# Fitting a minibinder to a Streptomyces UTRA domain

A tyrosine, with its broad ring and polar tip, sits partway along a strand of our target, a UTRA domain-containing protein from an unclassified Streptomyces. That strand is where we begin. Every structure here was computed, and every verdict on binding is a prediction drawn from a modelled interface, with nothing measured.

The target sequence: MAERLAIEPGSAVMKTEYVFLADGQPIQSSVSYEPLDLTEGAEIELPEEGRYTNTGVITRMDAIDVHITRVSEEVTIRPPRAAESDLLQIEPGVHVFHIRRTFSTDERPVETADIIIPGDRYSLTYEFRVTDEDDPATV

Our starting binder, 71 residues long: MKDIIVRTSDGKAYDAVRDGNTVYVDVPSDELRELASHARDILSQFRGDVKLIITDENGNQVVASRELVEQ

Predicted structure:
Amino acid sequence: MAERLAIEPGSAVMKTEYVFLADGQPIQSSVSYEPLDLTEGAEIELPEEGRYTNTGVITRMDAIDVHITRVSEEVTIRPPRAAESDLLQIEPGVHVFHIRRTFSTDERPVETADIIIPGDRYSLTYEFRVTDEDDPATV
Amino acid sequence: MKDIIVRTSDGKAYDAVRDGNTVYVDVPSDELRELASHARDILSQFRGDVKLIITDENGNQVVASRELVEQ
């Protein structure tokens, strides 16, 4: 965690755990870590129609002057760990999406999270505008 | 079990029930995302390790907990 947040090893961080349930069934877990000098809550993105998003969190952080300029998501498909299977009630043979997400400002990482989604219910969708590199973007 | 009030930084108040180290809040389905977005603020108002469970009328839930850890 210290490396993902670019802080000294052994530094204290705030850990927030979330589990989302639909109709009594767990459908997603998240573990978020923040440096102590950032105490603002990250918005939890509830899955909608089996879609994972992160745009609501970026908007909320911007409103409190935490201007996210880089989002890094590393997606791995793997078997669940035993604790993940217990937490999410995952059936044998079902793999998970493991998303390692880091939000950063121009200066530093401000939040990193491990998001676990059972792979038999969700798709990951990415949409972004592709712009001409010759046009200086309006900021 | 204790009836308590949970307040968010935007000034809204929610009736809640605390049972030991767990706080339960029932909300309409259109308020679940908004209240869950304040989970860290809500959890910071309690001393110790408290679990927050937010439930809507459709059985959707957010379960959140927060702790200080050394990395």

The binder laid its last strand alongside the target's, pairing backbones from target Val13 to Leu21, with binder Ala64 against that tyrosine, Tyr18. From the binder's helix, Arg40 hydrogen-bonded to target Tyr18 and Ser32 and formed salt bridges with Glu34 and Glu111. Binder Arg66 also paired with target Glu34.

All substitutions were in the binder. Each mutant was compared with the parent sequence, meaning the best design up to that point.

## Ala36His + Ser37Pro

With Ala36His + Ser37Pro, the modelled interface deteriorated. The histidine reached target Phe20, but the proline gave up serine's contact with target Glu43, and in the shifted pose binder Arg33 left target Leu46. Proline lacks a backbone NH and may have strained the helix.

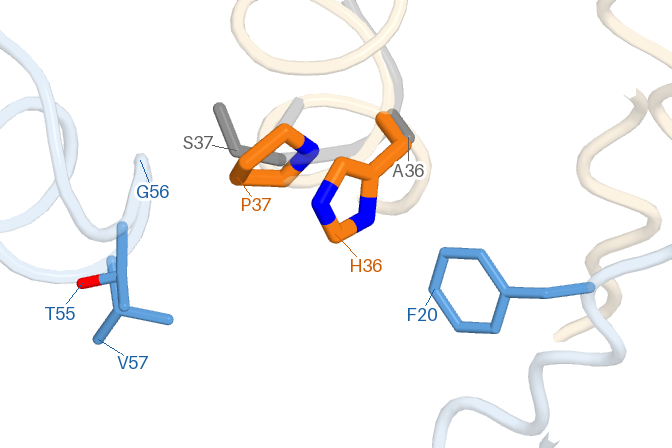
Ala36His + Ser37Pro near target Phe20 and Gly56, with the old binder overlaid on the new pose, old side chains gray, new ones orange and target residues blue. Dashes in these pictures mark polar contacts in a single prediction; only those that persist from model to model count as bonds in the text.

## Asn60Leu + Ser65Thr

Computed binding went down for Asn60Leu + Ser65Thr. The leucine only grazed the target, and the threonine kept serine's backbone bond to target Glu17. The pose moved, costing binder Arg40 its hydrogen bond to target Tyr18, which may have outweighed some new packing elsewhere.

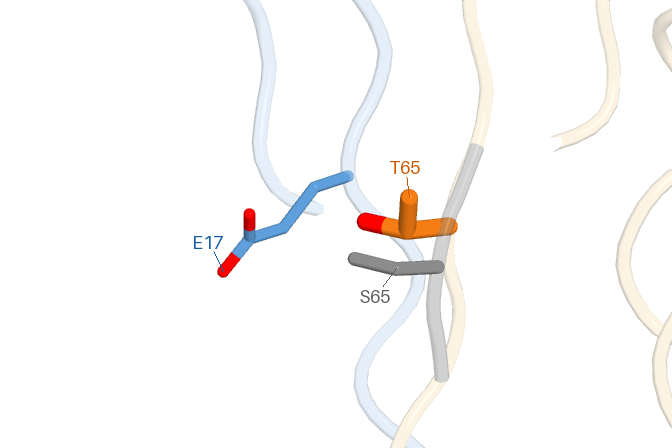
Ser65Thr beside target Glu17.

## Arg40Leu + Ser65Asn + Arg66Gln

Arg40Leu + Ser65Asn + Arg66Gln sent computed binding sharply down, leaving no reliable pose. Both arginines that had paired with target Glu34 were gone. Leucine cannot balance a carboxylate's charge, a plausible explanation, though no substitution was tested alone.

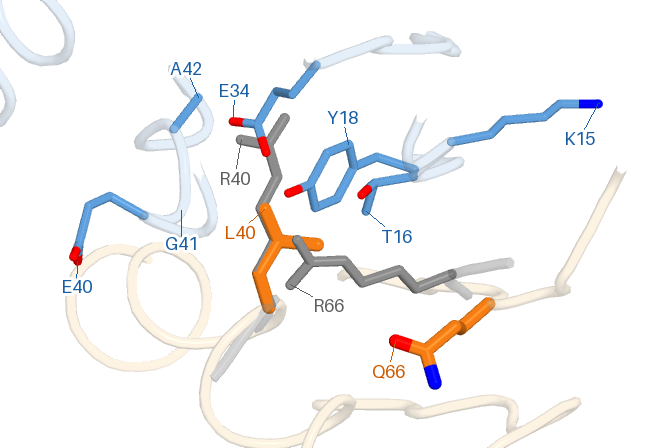
Arg40Leu + Arg66Gln overlaid on the earlier pose, near target Thr16, Tyr18 and Glu34.

## Ser65Lys + Gln71Tyr

The modelled interface deteriorated badly with Ser65Lys + Gln71Tyr, and the binder's placement became uncertain. The original serine had paired with target Glu17, and the glutamine with Gly10 and Ser11, both through the backbone. Larger side chains may have disturbed that pairing.

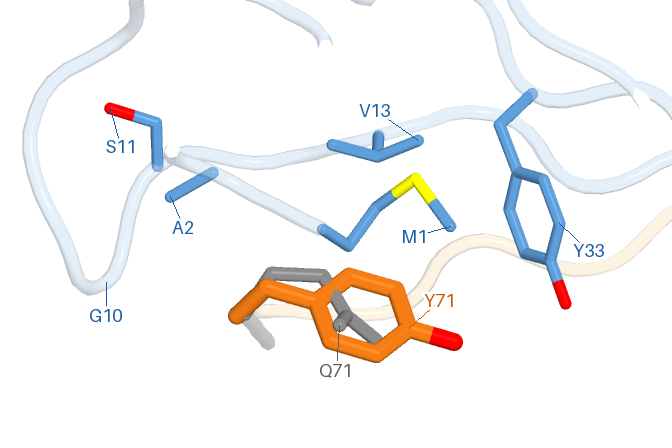
Gln71Tyr near target Met1, Gly10, Ser11 and Val13.

## Ala64Lys + Glu67Trp

Ala64Lys + Glu67Trp left computed binding about level, so the parent sequence stayed. The lysine contacted target Met14 and Thr16 in place of Tyr18, and the tryptophan paired with Val13 in place of Lys15, suggesting that the strand had slid. Binder Arg40 traded target Tyr18, Ser32 and Glu34 for backbone bonds elsewhere.

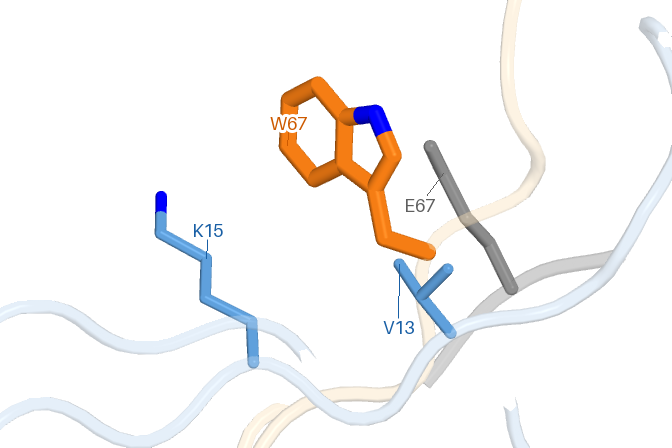
Glu67Trp with target Val13 and Lys15, the old binder overlaid on the new pose.

## Ser37Asn + Arg66Tyr

For Ser37Asn + Arg66Tyr, computed binding went down and no dependable pose emerged. The serine had touched target Glu43, while the arginine had lain across Met14 and Thr16 and paired with Glu34. A rigid, neutral ring may have suited that space poorly.

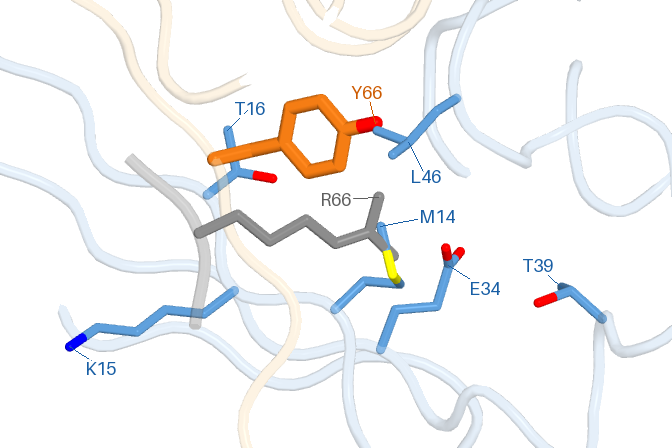
Arg66Tyr near target Met14, Thr16 and Glu34.

## Ser37Asp + Arg66His + Val69Trp

The modelled interface deteriorated with Ser37Asp + Arg66His + Val69Trp, without a trustworthy pose. Aspartate brought negative charge near target Glu43, histidine replaced a partner of Glu34, and tryptophan added bulk where valine had met target Lys15. Any of these could have contributed.

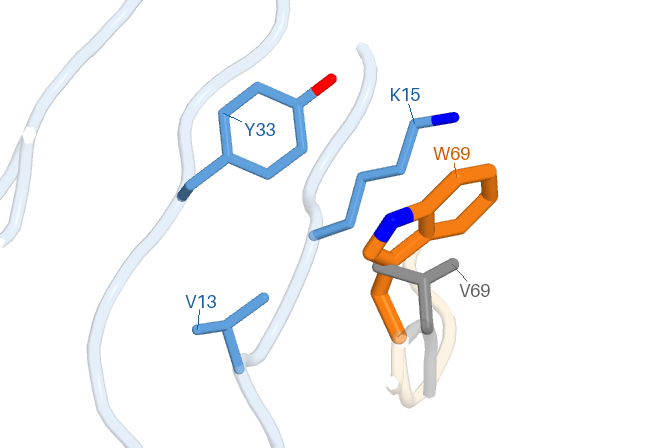
Val69Trp near target Val13, Lys15 and Tyr33.

## Arg40Lys + Gln61Glu + Ser65Thr

Arg40Lys + Gln61Glu + Ser65Thr improved the modelled interface and became the parent sequence. Lysine kept the salt bridges to target Glu34 and Glu111 and the bond to Ser32, and now packed against Tyr18. The glutamate and threonine preserved backbone pairing with target Leu21 and Glu17.

As the pose adjusted, binder Ala39 met target Tyr18 and binder Leu68 met Met14. Threonine favors strands, but it had also appeared in a poorer mutant, so we could not assign the credit.

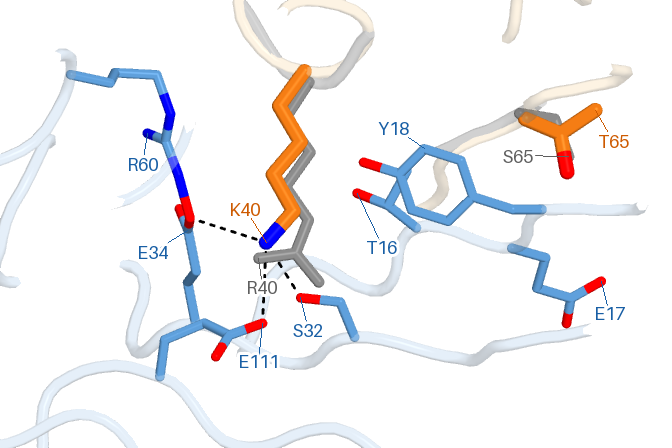
Arg40Lys + Ser65Thr with target Glu17, Tyr18, Ser32, Glu34 and Glu111, the old binder overlaid on the new pose.

## Asp10His + Val63Tyr + Val69Phe

Computed binding went down steeply with Asp10His + Val63Tyr + Val69Phe, and the pose was unresolved. Binder Asp10 had made no lasting contact, whereas the valines had paired with target Val19 and Val13. That cast suspicion on the bulky rings introduced along the strand.

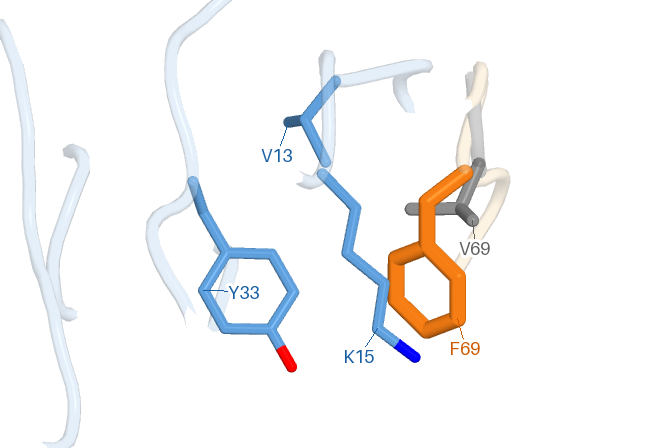
Val69Phe near target Val13, Lys15 and Tyr33.

## Ala36Val + Asp41Glu

With Ala36Val + Asp41Glu, computed binding went up, and both were carried forward. Valine, like alanine, only brushed target Phe20. Glutamate, one carbon longer than aspartate, turned a glancing contact with target Arg60 into a salt bridge. That extra reach was a likely contributor, though it was not isolated.

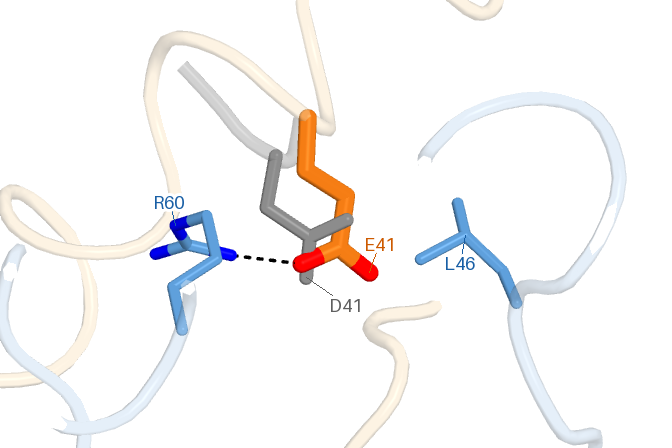
Asp41Glu with target Leu46 and Arg60.

## Asn60Leu + Val63Glu + Ala64Val

Asn60Leu + Val63Glu + Ala64Val made little difference to the modelled interface and was not kept. The leucine stayed peripheral, while the glutamate held the backbone bond to target Val19 and added packing on Leu21. The new valine took alanine's place against target Tyr18, which gained binder Val36 as a partner but lost Lys40.

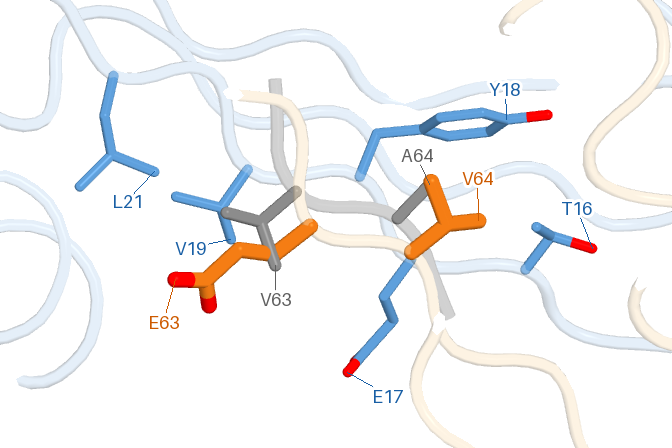
Val63Glu + Ala64Val along target Tyr18, Val19 and Leu21.

## Glu61Trp + Arg66Lys

The modelled interface deteriorated with Glu61Trp + Arg66Lys. The binder adopted another pose, with tryptophan pairing to target Val19 instead of Leu21 and touching Leu87. Lysine met target Leu36, whereas arginine had lain on Met14. The new packing apparently did not compensate for the displaced strand.

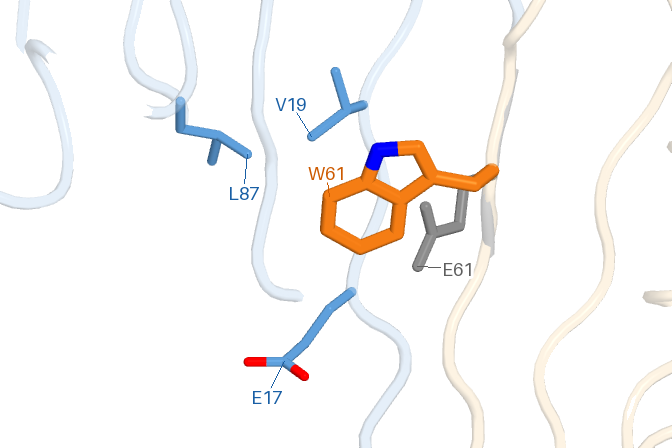
Glu61Trp with target Val19 and Leu87, the old binder overlaid on the new pose.

## Val63Asn + Leu68Phe

Val63Asn + Leu68Phe drove computed binding far down. In a different pose, asparagine paired with target Glu17 instead of Val19. Leucine had nestled among target Ala12, Met14 and Leu36, but phenylalanine kept only Ala12. The ring may have been too large, and asparagine is also a poor strand former.

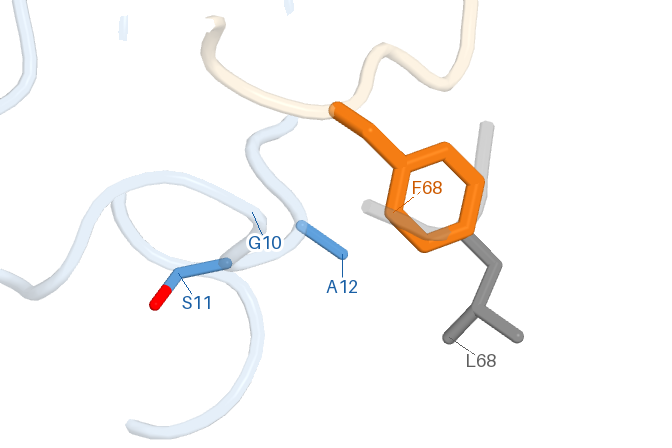
Leu68Phe near target Gly10, Ser11 and Ala12, the old binder overlaid on the new pose.

## Val36Leu + Asn60Tyr + Glu67Arg

Computed binding held roughly steady for Val36Leu + Asn60Tyr + Glu67Arg, so the parent sequence remained. Leucine packed on target Phe20 and Leu46, tyrosine reached Ala22, and binder Arg33 gained salt bridges. Arg67 paired with target Glu17 but sat near Lys15, exchanging one like-charge neighbor for another. The added contacts brought no clear predicted benefit.

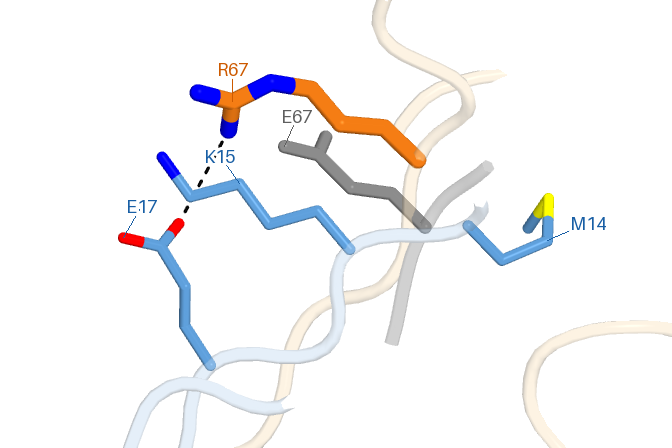
Glu67Arg near target Lys15 and Glu17.

## Arg66Gln + Gln71Asn

Arg66Gln + Gln71Asn left the modelled interface about as good as before and was set aside. Glutamine kept the contact with target Met14 and hydrogen-bonded to Thr16. Asparagine bonded to the backbone of target Ala2 and Ser11 but let go of Gly10. Binder Leu68 also lost target Met14, perhaps offsetting the gains.

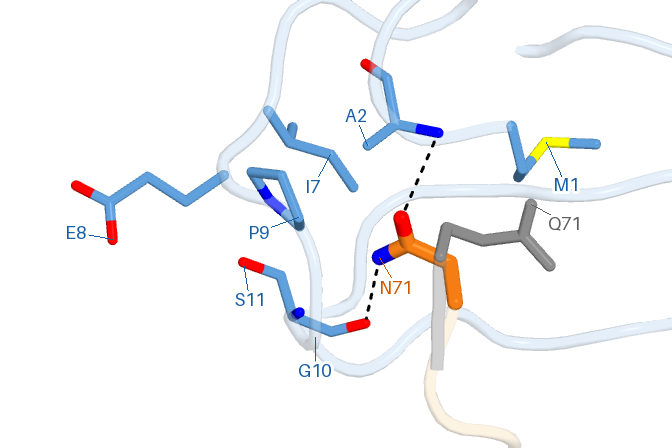
Gln71Asn near target Met1, Ala2, Gly10 and Ser11.

## His38Phe + Arg66Gln

His38Phe + Arg66Gln scarcely changed computed binding, and the parent sequence stood. Neither ring at binder position 38 engaged the target consistently. Glutamine again bonded to target Thr16 while binder Leu68 lost Met14. In this parent, Arg66 no longer paired with target Glu34, which may explain why its charge was dispensable.

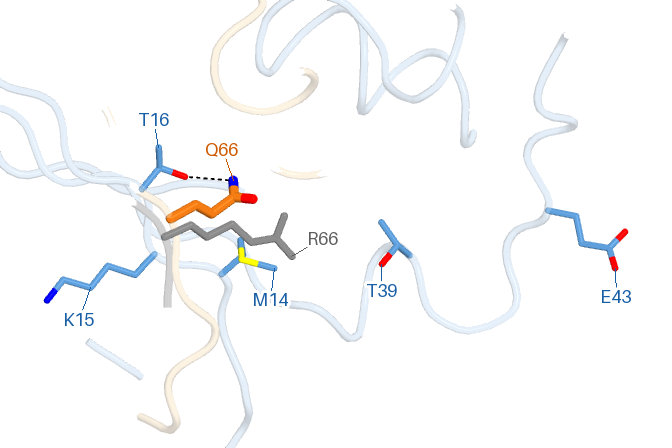
Arg66Gln near target Met14 and Thr16.

## Glu41Asp + Val62Phe + Glu67Tyr

With Glu41Asp + Val62Phe + Glu67Tyr, the modelled interface deteriorated severely. The pose shifted, and the shorter aspartate lost the salt bridge to target Arg60. Yet phenylalanine added target Tyr18 to valine's Phe20 contact, and tyrosine hydrogen-bonded to Lys15 and Glu17. The contacts alone did not explain so large a drop.

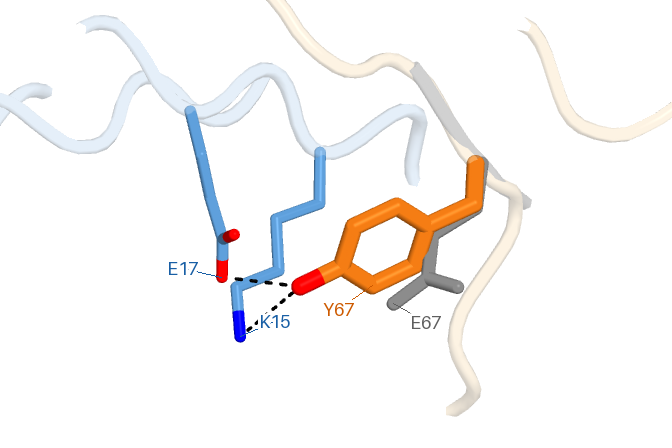
Glu67Tyr with target Lys15 and Glu17.

## Ala64Val + Leu68Val

Computed binding went up with Ala64Val + Leu68Val, which became the parent sequence. Val64 packed on target Tyr18, and that ring again exchanged binder Lys40 for Val36. Val68 kept target Met14 and Leu36 while releasing Ala12. Valine's preference for strands may have helped, although Ala64Val had brought no gain in different company.

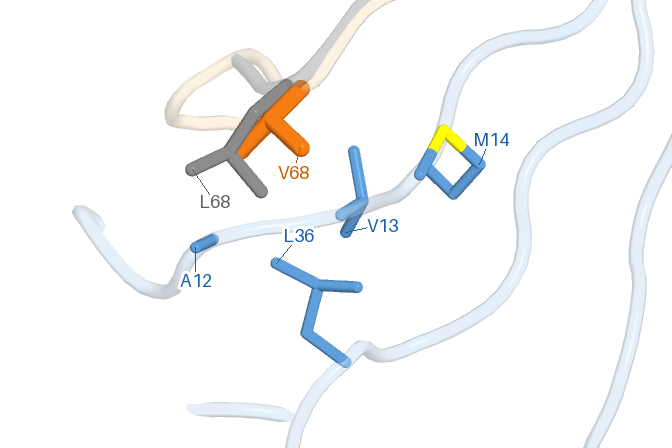
Leu68Val near target Ala12, Met14 and Leu36.

## Glu57Asp + Gln71Asn

Glu57Asp + Gln71Asn left computed binding essentially unchanged and was not adopted. Binder position 57 had no persistent target contact with either acid. Asparagine retained the backbone bond to target Ser11 and packing on Met1, giving up Ala2.

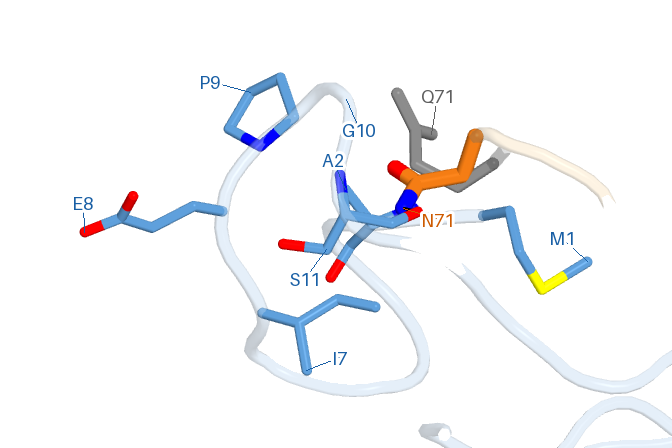
Gln71Asn near target Met1, Ala2 and Ser11.

## What this target wants

The best design carried Ala36Val + Arg40Lys + Asp41Glu + Gln61Glu + Ala64Val + Ser65Thr + Leu68Val. Its modelled interface was confidently predicted and far better than the starting one.

The final sequence: MKDIIVRTSDGKAYDAVRDGNTVYVDVPSDELRELVSHAKEILSQFRGDVKLIITDENGNEVVVTREVVEQ

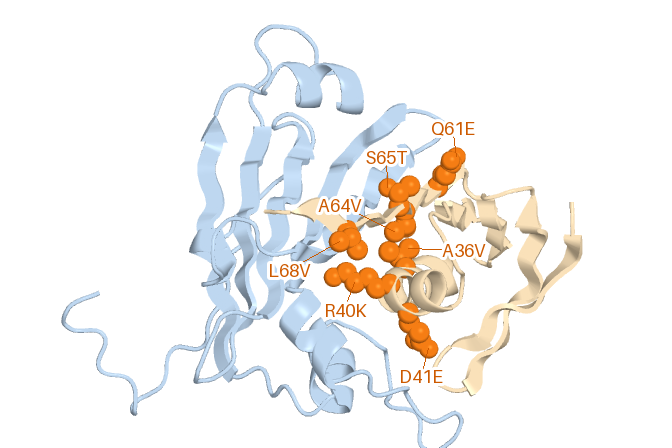
The final complex, target pale blue and binder pale orange, with side chains that differ from the start as orange spheres.

The predictions favored an aligned strand, with binder positions 61, 63, 65, 67 and 69 pairing by backbone to target Leu21, Val19, Glu17, Lys15 and Val13. Between them, they favored compact hydrophobic side chains: binder Val62 on target Phe20, Val64 on Tyr18, and Val68 on Met14 and Leu36. From the helix, binder Val36 covered target Tyr18 and Phe20.

They also favored a positive charge at binder position 40, with lysine meeting target Glu34, Glu111 and Ser32. Glutamate at binder position 41 accompanied a gain, though its bridge to target Arg60 was not among the final contacts. Binder positions 66 and 71 accepted arginine or glutamine, and glutamine or asparagine, respectively.

What the predictions suggested avoiding was proline within the helix, loss of the charge at position 40, and aromatic bulk at binder positions 61 to 63, 66, 68, 69 and 71. Since substitutions always came in groups, these remained inferences rather than rules for single residues.